A binder for this site on acylphosphatase from a Planctomycetota bacterium faces two kinds of chemistry. An exposed strand edge offers backbone hydrogen bonds amid side chains of alternating charge, while the neighboring helix presents a hydrophobic methionine among acidic residues. A nanobody must cover the nonpolar surface without stranding the polar groups around it.

Target sequence: MQRLTCFLSGRVQGVGMRFTVHDLARQYPVGGMVENLDDGRVRIVVEGPLEVLDAMLERLMEIAPGHIQKLDRFQSEATGEFMQFVIRR

Starting nanobody: QVKLQQSGGGLVQPGGSLRLSCAASESIANIFRMGWYRQAPGNQRELVATITRGGRINYADSVKGRFTISRDNAKNTVYLQMNNLEPGDTAVYYCNLGLRVSPNSISFYWGQGTQVTVSS

The two are predicted to dock like this:
Amino acid sequence: MQRLTCFLSGRVQGVGMRFTVHDLARQYPVGGMVENLDDGRVRIVVEGPLEVLDAMLERLMEIAPGHIQKLDRFQSEATGEFMQFVIRR
Amino acid sequence: QVKLQQSGGGLVQPGGSLRLSCAASESIANIFRMGWYRQAPGNQRELVATITRGGRINYADSVKGRFTISRDNAKNTVYLQMNNLEPGDTAVYYCNLGLRVSPNSISFYWGQGTQVTVSS
């Protein structure tokens, strides 16, 4: 079980991104969260099997609203802290 | 900064063919993914075709068997061959290129758009 911490940059806030990520995450066996950051980025944390996490991110790149200009992706071991996927502030 | 220049659109009759090109200002050998999207007036942008670094290709159901995505790394160019065009294929077509720029970062670039019109 792995964790991906991702940051989306570009025109990514105010476009329905958090709801898109949340709805997408329900289609995968993952836990985590999504939130808008004060610097204009969107942060996504997902935990699950690595190939599942990467499949979810690939699908997100296909359907995401707005215009993503950059994806920063950091891998670490899962903490198990997420029982579901939630939107945070 | 990578720049994308699109070309190859236009007006065609139903059953006709077009090839769209998307030329990148830098090497595309290190792609994370590349894709073609289209948007008709009043509709959301939809995926048409994608290709990844590993060569995995996906097509929207509406274009399978008619469209072919390809690339020429020597020319830093991505193509969309569109055959047997239908009026429903009328849209502005956009290329999107994701390049891995470091172990942890992928940058995405969009072309300016190319109009394709299939007149009935």

All structures and binding outcomes here are computed, and none is measured experimentally. Residues are numbered sequentially along each chain, not by an antibody scheme.

Initially, the binder's CDR3 loop runs along the strand, pairing the backbones of Asn104, Ile106 and Phe108 with target Arg73, Leu71 and Gln69, respectively. Framework Tyr37 and Leu47 meet the helix. Each variant is built on and compared with the reference, the best design so far.

The first variant swaps isoleucine 28 to leucine, arginine 53 to glycine, asparagine 58 to threonine and serine 107 to threonine. Computed binding goes up, making this the reference. Binder positions 28 and 53 have no lasting target contact, and 58 and 107 only graze the surface, before and after. Binder Phe32 gains packing against target Met61. Threonine's preference for strands may help at 107, but no swap is isolated.

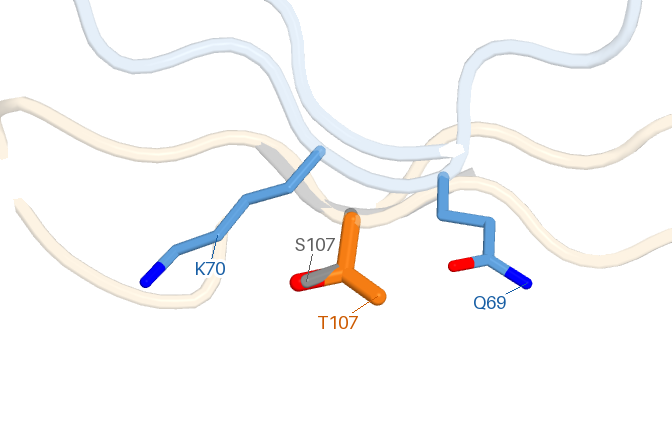
Serine 107 to threonine beside target Gln69 and Lys70, with the old side chain gray, the new one orange and target residues blue. Only one of the repeated predictions is pictured each time, with dashes for its possible hydrogen bonds; the description keeps to bonds found in a majority of the models.

Swapping arginine 33 to leucine and phenylalanine 108 to tryptophan leaves predicted affinity about level, and the reference stays. Leucine keeps arginine's packing against target Met61 and Glu62 but cannot hydrogen-bond to the Met61 backbone. The larger ring at 108 adds target Lys70 to its contacts, so gains and losses may cancel.

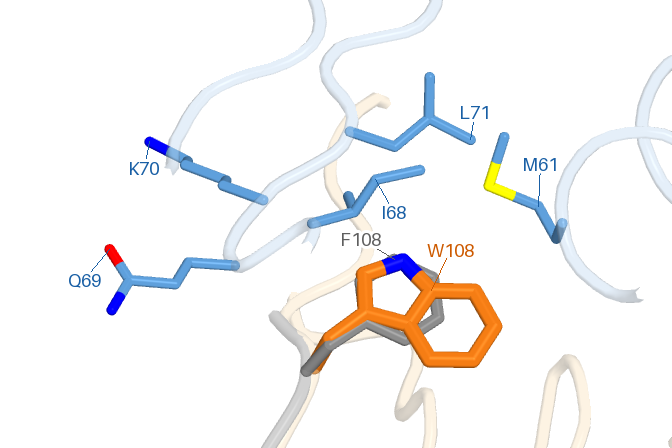
Phenylalanine 108 to tryptophan, with target Met61, Ile68 and Lys70.

With asparagine 104 to isoleucine, isoleucine 106 to threonine, threonine 107 to valine and phenylalanine 108 to methionine, predicted affinity falls. Backbone pairing survives, but the smaller, polar Thr106 gives up packing against target Leu71, and binder Arg33 loses its hydrogen bond to the helix. Pairing alone appears insufficient.

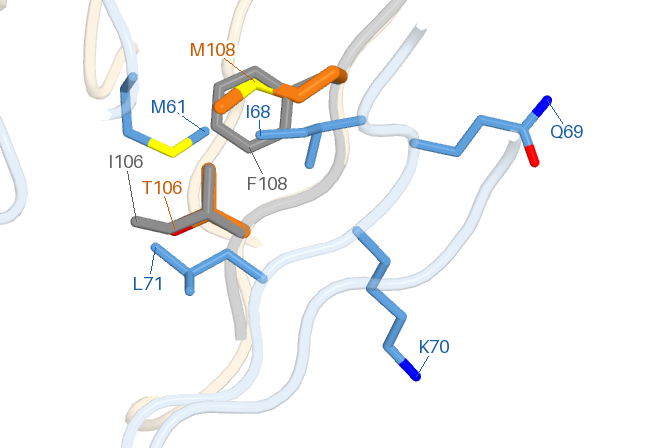
Phenylalanine 108 to methionine and isoleucine 106 to threonine, near target Met61 and Leu71.

Combining arginine 33 to tryptophan, asparagine 104 to glutamate, threonine 107 to glutamine and phenylalanine 108 to leucine is expected to hurt badly. Binder Arg33 and Phe108 both cover target Met61 in the reference. The variant cannot be placed reliably, so its contacts offer no explanation.

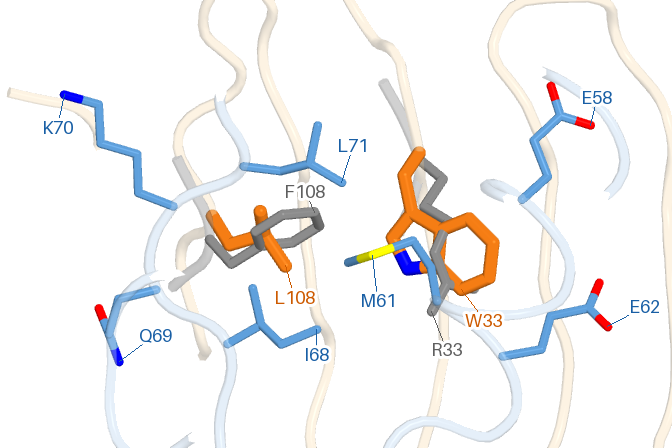
Phenylalanine 108 to leucine and arginine 33 to tryptophan, with target Met61, Glu62 and Ile68.

Another variant carries phenylalanine 32 to tryptophan, threonine 58 to serine, asparagine 104 to aspartate and isoleucine 106 to valine. Computed binding barely moves, and the swaps are not kept. Valine loses packing against target Leu71, and aspartate drops one hydrogen bond to target Arg73. Perhaps in compensation, binder Trp32 reaches target Glu58, and binder Phe108 gains target Lys70 and Leu71.

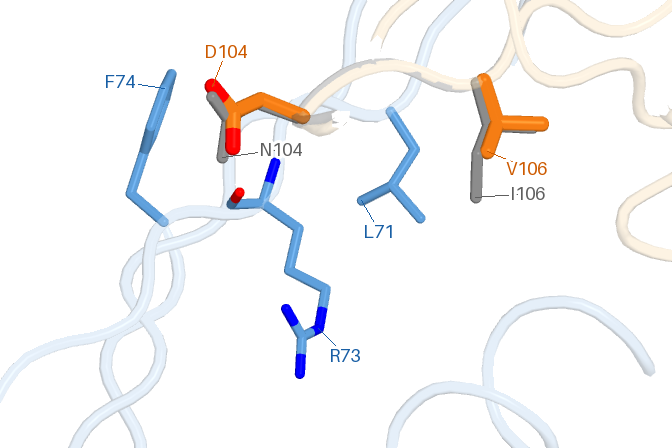
Asparagine 104 to aspartate and isoleucine 106 to valine, along target Leu71, Arg73 and Phe74.

Together, phenylalanine 32 to leucine, arginine 56 to tyrosine, threonine 58 to serine and phenylalanine 108 to tyrosine are computed to be strongly unfavorable. Binder Tyr108 retains phenylalanine's contacts, which points suspicion toward the helix side. There the binder loses the Arg56 salt bridge with target Glu58, and positions 32 and 33 stop packing against target Met61.

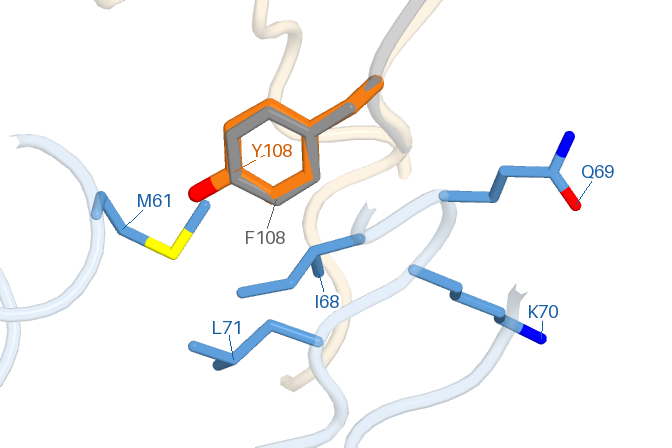
Phenylalanine 108 to tyrosine, with target Met61, Ile68 and Gln69.

After serine 105 to asparagine and threonine 107 to isoleucine, predicted affinity falls sharply. Asparagine preserves the hydrogen bond to target Asp72, and isoleucine adds packing against target Lys70. Binder Asn104 loses a hydrogen bond to target Arg73 and its contact with Phe74, but these modest changes hardly explain so large a drop.

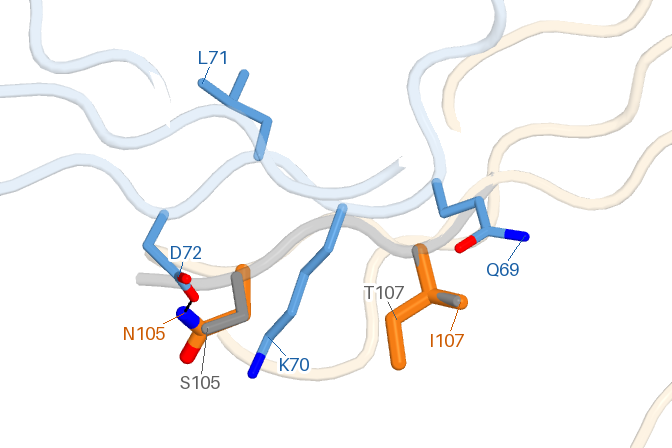
Serine 105 to asparagine and threonine 107 to isoleucine, opposite target Lys70 and Asp72.

In CDR1, phenylalanine 32 to tyrosine with methionine 34 to isoleucine is expected to enhance affinity, and this variant becomes the reference. Either ring at 32 rests on target Met61, and neither residue at 34 holds a target contact. The benefit may be indirect: binder Tyr37 now packs against target Glu62, and binder Phe108 against target Lys70 and Leu71, although binder Arg33 loses its hydrogen bond to the helix.

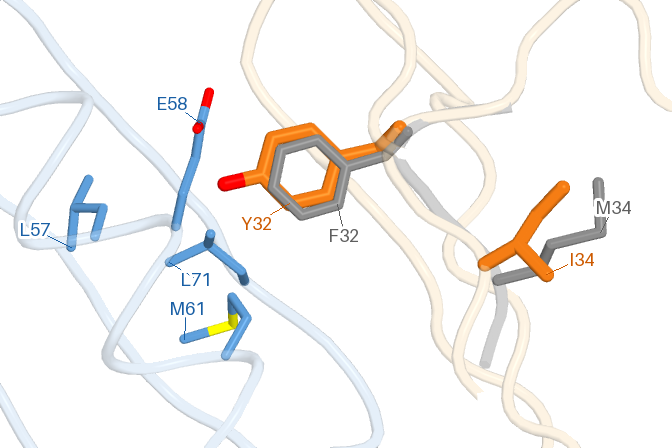
Phenylalanine 32 to tyrosine and methionine 34 to isoleucine, with target Glu58, Met61 and Leu71.

Next come isoleucine 31 to valine, serine 105 to arginine and phenylalanine 108 to tyrosine. Predicted affinity rises, and all three enter the reference. Where serine hydrogen-bonds to target Asp72, arginine forms a salt bridge and also lies against target Phe74, despite the positive Lys70 nearby. Binder position 31 still has no stable contact.

The pose shifts, moving the strand pairing, or register, by two residues. Binder Tyr108 pairs with target Leu71 instead of Gln69 and packs against Met61, Leu71 and Arg73. Binder Arg33 gains a salt bridge with target Glu58. The swaps arrive together, so none can take sole credit.

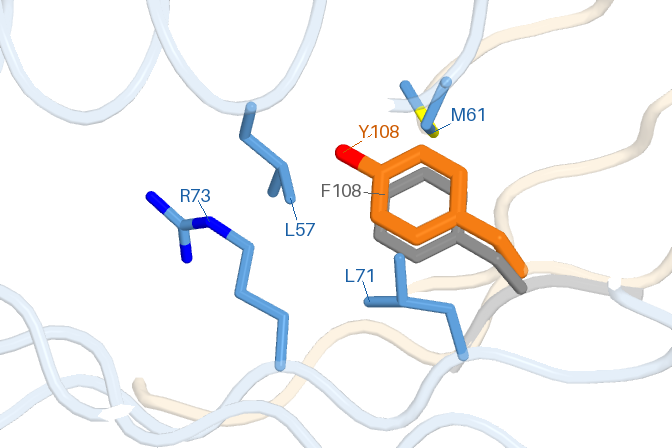
Phenylalanine 108 to tyrosine near target Met61, Leu71 and Arg73, with the old binder laid onto the new pose.

Swapping isoleucine 106 to phenylalanine and tyrosine 108 to asparagine is expected to reduce affinity. Phenylalanine reproduces isoleucine's contacts with target Arg73. Asparagine keeps the backbone pairing and still touches target Met61, but no longer packs against Leu71 or Arg73, suggesting that a short amide cannot cover this patch.

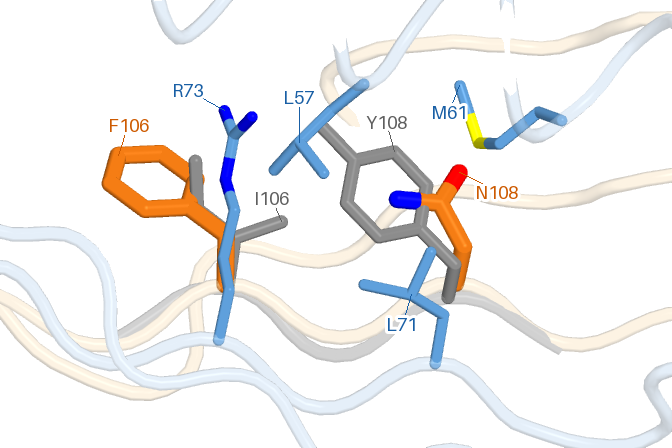
Tyrosine 108 to asparagine and isoleucine 106 to phenylalanine, with target Met61, Leu71 and Arg73.

With arginine 33 to tyrosine and arginine 105 to serine, computed binding goes down steeply. Salt bridges to target Glu58 and Asp72 both disappear, and the pose shifts. Tyrosine settles against target Met61, while serine offers Asp72 only a neutral hydrogen bond. Lost charge pairing is a plausible cause, though the two contributions are not separated here.

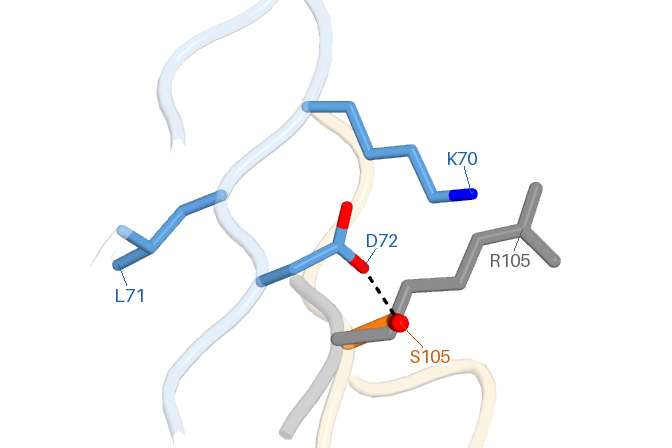
Arginine 105 to serine near target Lys70 and Asp72, with the old binder laid onto the new pose.

The pairing of tyrosine 108 to methionine with tyrosine 109 to glutamine is computed to be unfavorable. Methionine slips back to the earlier register, bonding with target Gln69 and leaving Met61, while glutamine loses tyrosine's packing against target Lys70. The two rings may help hold the reference's pose.

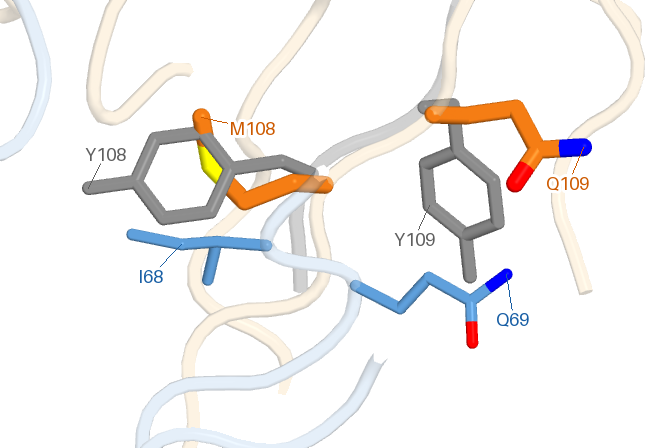
Tyrosine 108 to methionine and tyrosine 109 to glutamine near target Ile68 and Gln69, with the old binder laid onto the new pose.

Arginine 105 to glutamate, isoleucine 106 to leucine and tyrosine 109 to leucine are together expected to hurt greatly. Glutamate forms a salt bridge with target Lys70 but sits near the like charge of Asp72. Binder Leu106 pairs with target Leu71 instead of Arg73, and binder Leu109 loses hold of Lys70. The charge reversal may encourage this slide to the earlier register.

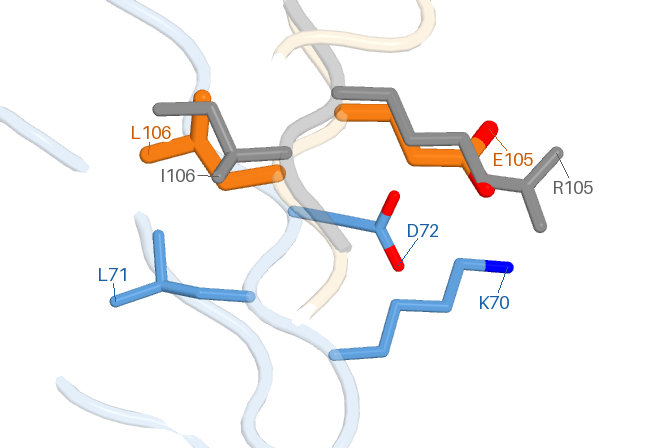
Arginine 105 to glutamate and isoleucine 106 to leucine near target Lys70, Leu71 and Asp72, with the old binder laid onto the new pose.

A variant with arginine 33 to leucine, asparagine 104 to threonine, isoleucine 106 to valine and tyrosine 109 to tryptophan is computed to be roughly neutral, so the reference stands. The three CDR3 positions keep their respective contacts with target Gln75, Arg73 and Lys70. Leucine gives up the salt bridge to target Glu58, which suggests that this bridge is dispensable and that the earlier loss of both arginines owes more to position 105 or to the incoming tyrosine.

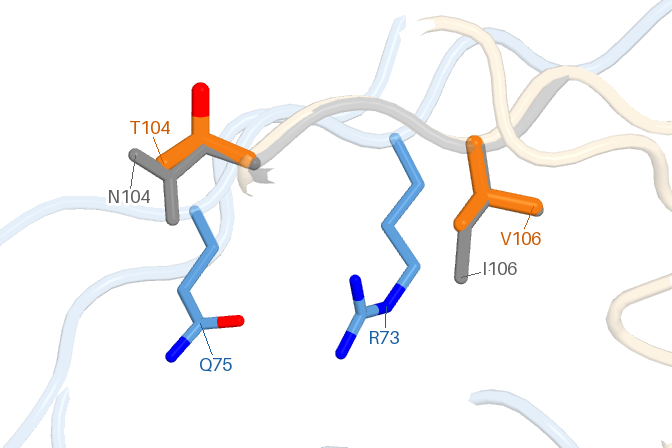
Isoleucine 106 to valine and asparagine 104 to threonine, beside target Arg73 and Gln75.

On swapping arginine 105 to tyrosine, threonine 107 to asparagine and tyrosine 108 to alanine, predicted affinity falls a long way. Binder positions 105 and 107 both hydrogen-bond to target Asp72, but the salt bridge and threonine's packing are gone. Alanine keeps only backbone pairing, and binder Trp110 loses target Lys70 and Leu71. Hydrogen bonds apparently cannot make up for these losses.

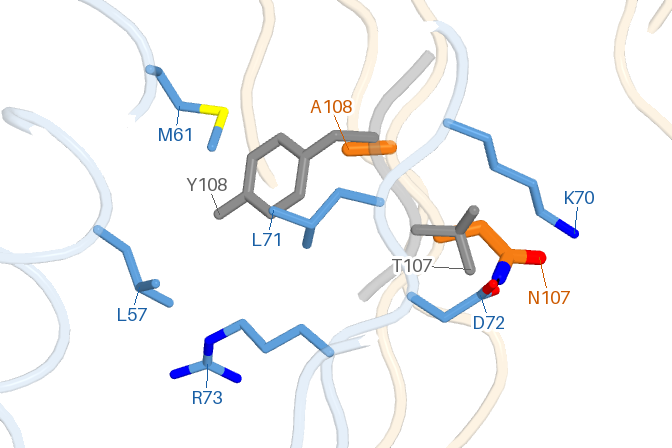
Tyrosine 108 to alanine and threonine 107 to asparagine, with target Met61, Leu71 and Asp72.

Glycine 53 to serine, isoleucine 106 to valine, threonine 107 to serine and tyrosine 108 to tryptophan come next, and computed binding goes down. Binder position 53 still lacks a stable contact. Neither valine nor tryptophan packs against target Arg73, and binder Ser107 keeps the hydrogen bond to target Asp72 but loses packing against it and Lys70. Threonine's methyl group may matter, and a larger ring need not cover more.

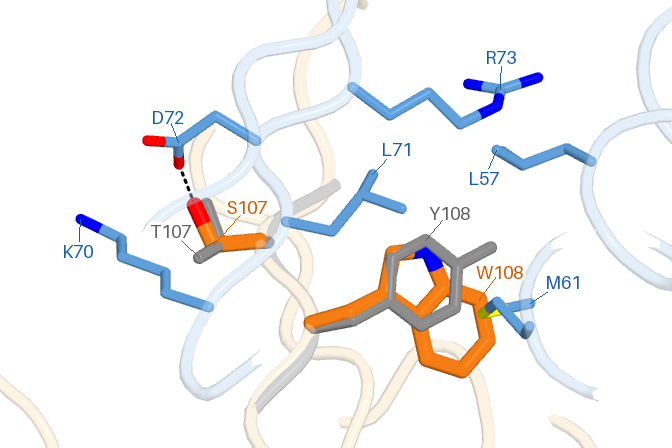
Tyrosine 108 to tryptophan and threonine 107 to serine, with target Met61, Lys70, Asp72 and Arg73.

The combination of arginine 105 to threonine, isoleucine 106 to glutamate and threonine 107 to tyrosine is expected to reduce affinity severely. Threonine replaces the salt bridge to target Asp72 with a hydrogen bond, and tyrosine touches target Lys70 but lets go of Asp72. The register slips back, setting binder Glu106 against nonpolar target Leu71, probably a poor place for a charge.

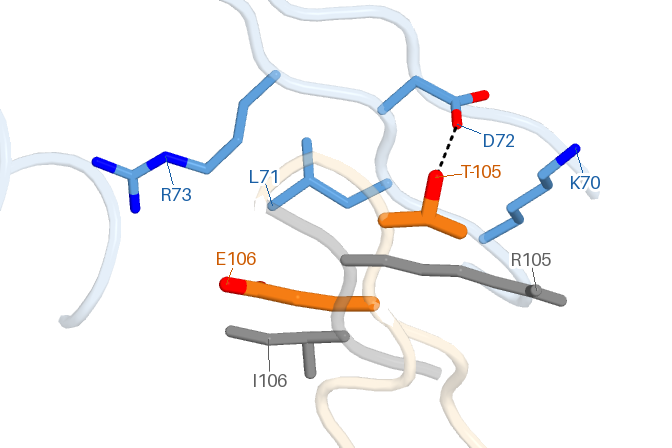
Arginine 105 to threonine and isoleucine 106 to glutamate near target Leu71 and Asp72, with the old binder laid onto the new pose.

Arginine 105 to glutamate, isoleucine 106 to proline, threonine 107 to leucine and tyrosine 108 to aspartate are jointly computed to be highly unfavorable. No trustworthy pose emerges, so any reason is conjecture. Proline lacks the backbone hydrogen used in strand pairing, and the acids replace the binder's partners for target Asp72 and the hydrophobic patch.

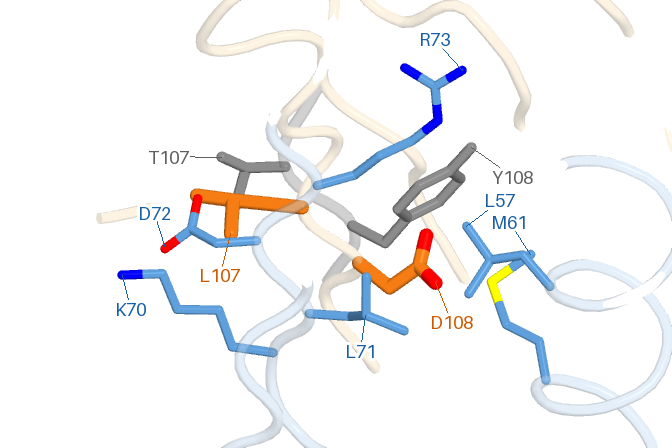
Tyrosine 108 to aspartate and threonine 107 to leucine near target Met61, Leu71 and Asp72, with the variant laid onto the reference's pose.

With arginine 105 to glycine, isoleucine 106 to valine and tyrosine 108 to tryptophan, computed binding goes far down. Glycine has no side chain to offer target Asp72, and the other two residues again miss packing against target Arg73. Those two swaps also appear in a milder loss that retains binder Arg105, so the missing salt bridge or glycine's flexibility probably adds to the damage.

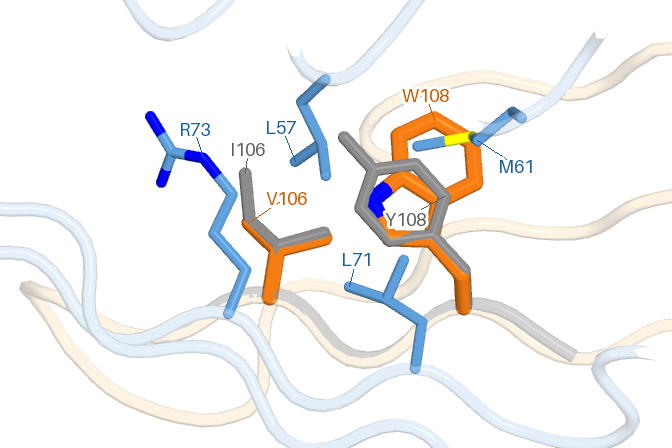
Tyrosine 108 to tryptophan and isoleucine 106 to valine, with target Met61, Leu71 and Arg73.

The best design overall is the variant that introduces binder Val31, Arg105 and Tyr108, on top of Leu28, Tyr32, Ile34, Gly53, Thr58 and Thr107. Its predicted binding is far better than the starting nanobody's, and its interface is modelled with confidence.

Final sequence: QVKLQQSGGGLVQPGGSLRLSCAASESLANVYRIGWYRQAPGNQRELVATITGGGRITYADSVKGRFTISRDNAKNTVYLQMNNLEPGDTAVYYCNLGLRVSPNRITYYWGQGTQVTVSS

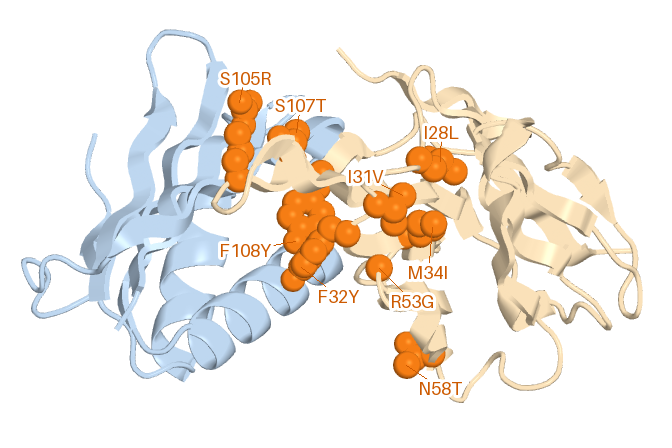
The whole final complex, with the target pale blue, the binder pale orange and side chains that differ from the start as orange spheres.

The predictions favor a binder that extends the target's sheet, pairing Asn104, Ile106, Tyr108 and Trp110 with target Gln75, Arg73, Leu71 and Gln69. In that register they favor arginine at 105 for target Asp72 and Phe74, threonine at 107 for both packing and a hydrogen bond to Asp72, and tyrosine at 108 to span target Met61, Leu71 and Arg73. An aromatic residue at 109 covers target Lys70, while binder Tyr37 and Trp110 add packing around target Met61. Binder positions 33, 104 and 106 look more forgiving, accepting leucine, threonine and valine together.

These preferences are inferred from grouped swaps. They argue against removing or reversing the charge at 105, shrinking the side chain at 108, and putting acids or proline within 105 to 108. Intact backbone pairing accompanies several predicted losses, so the side chains above and below the strand need to fit as well.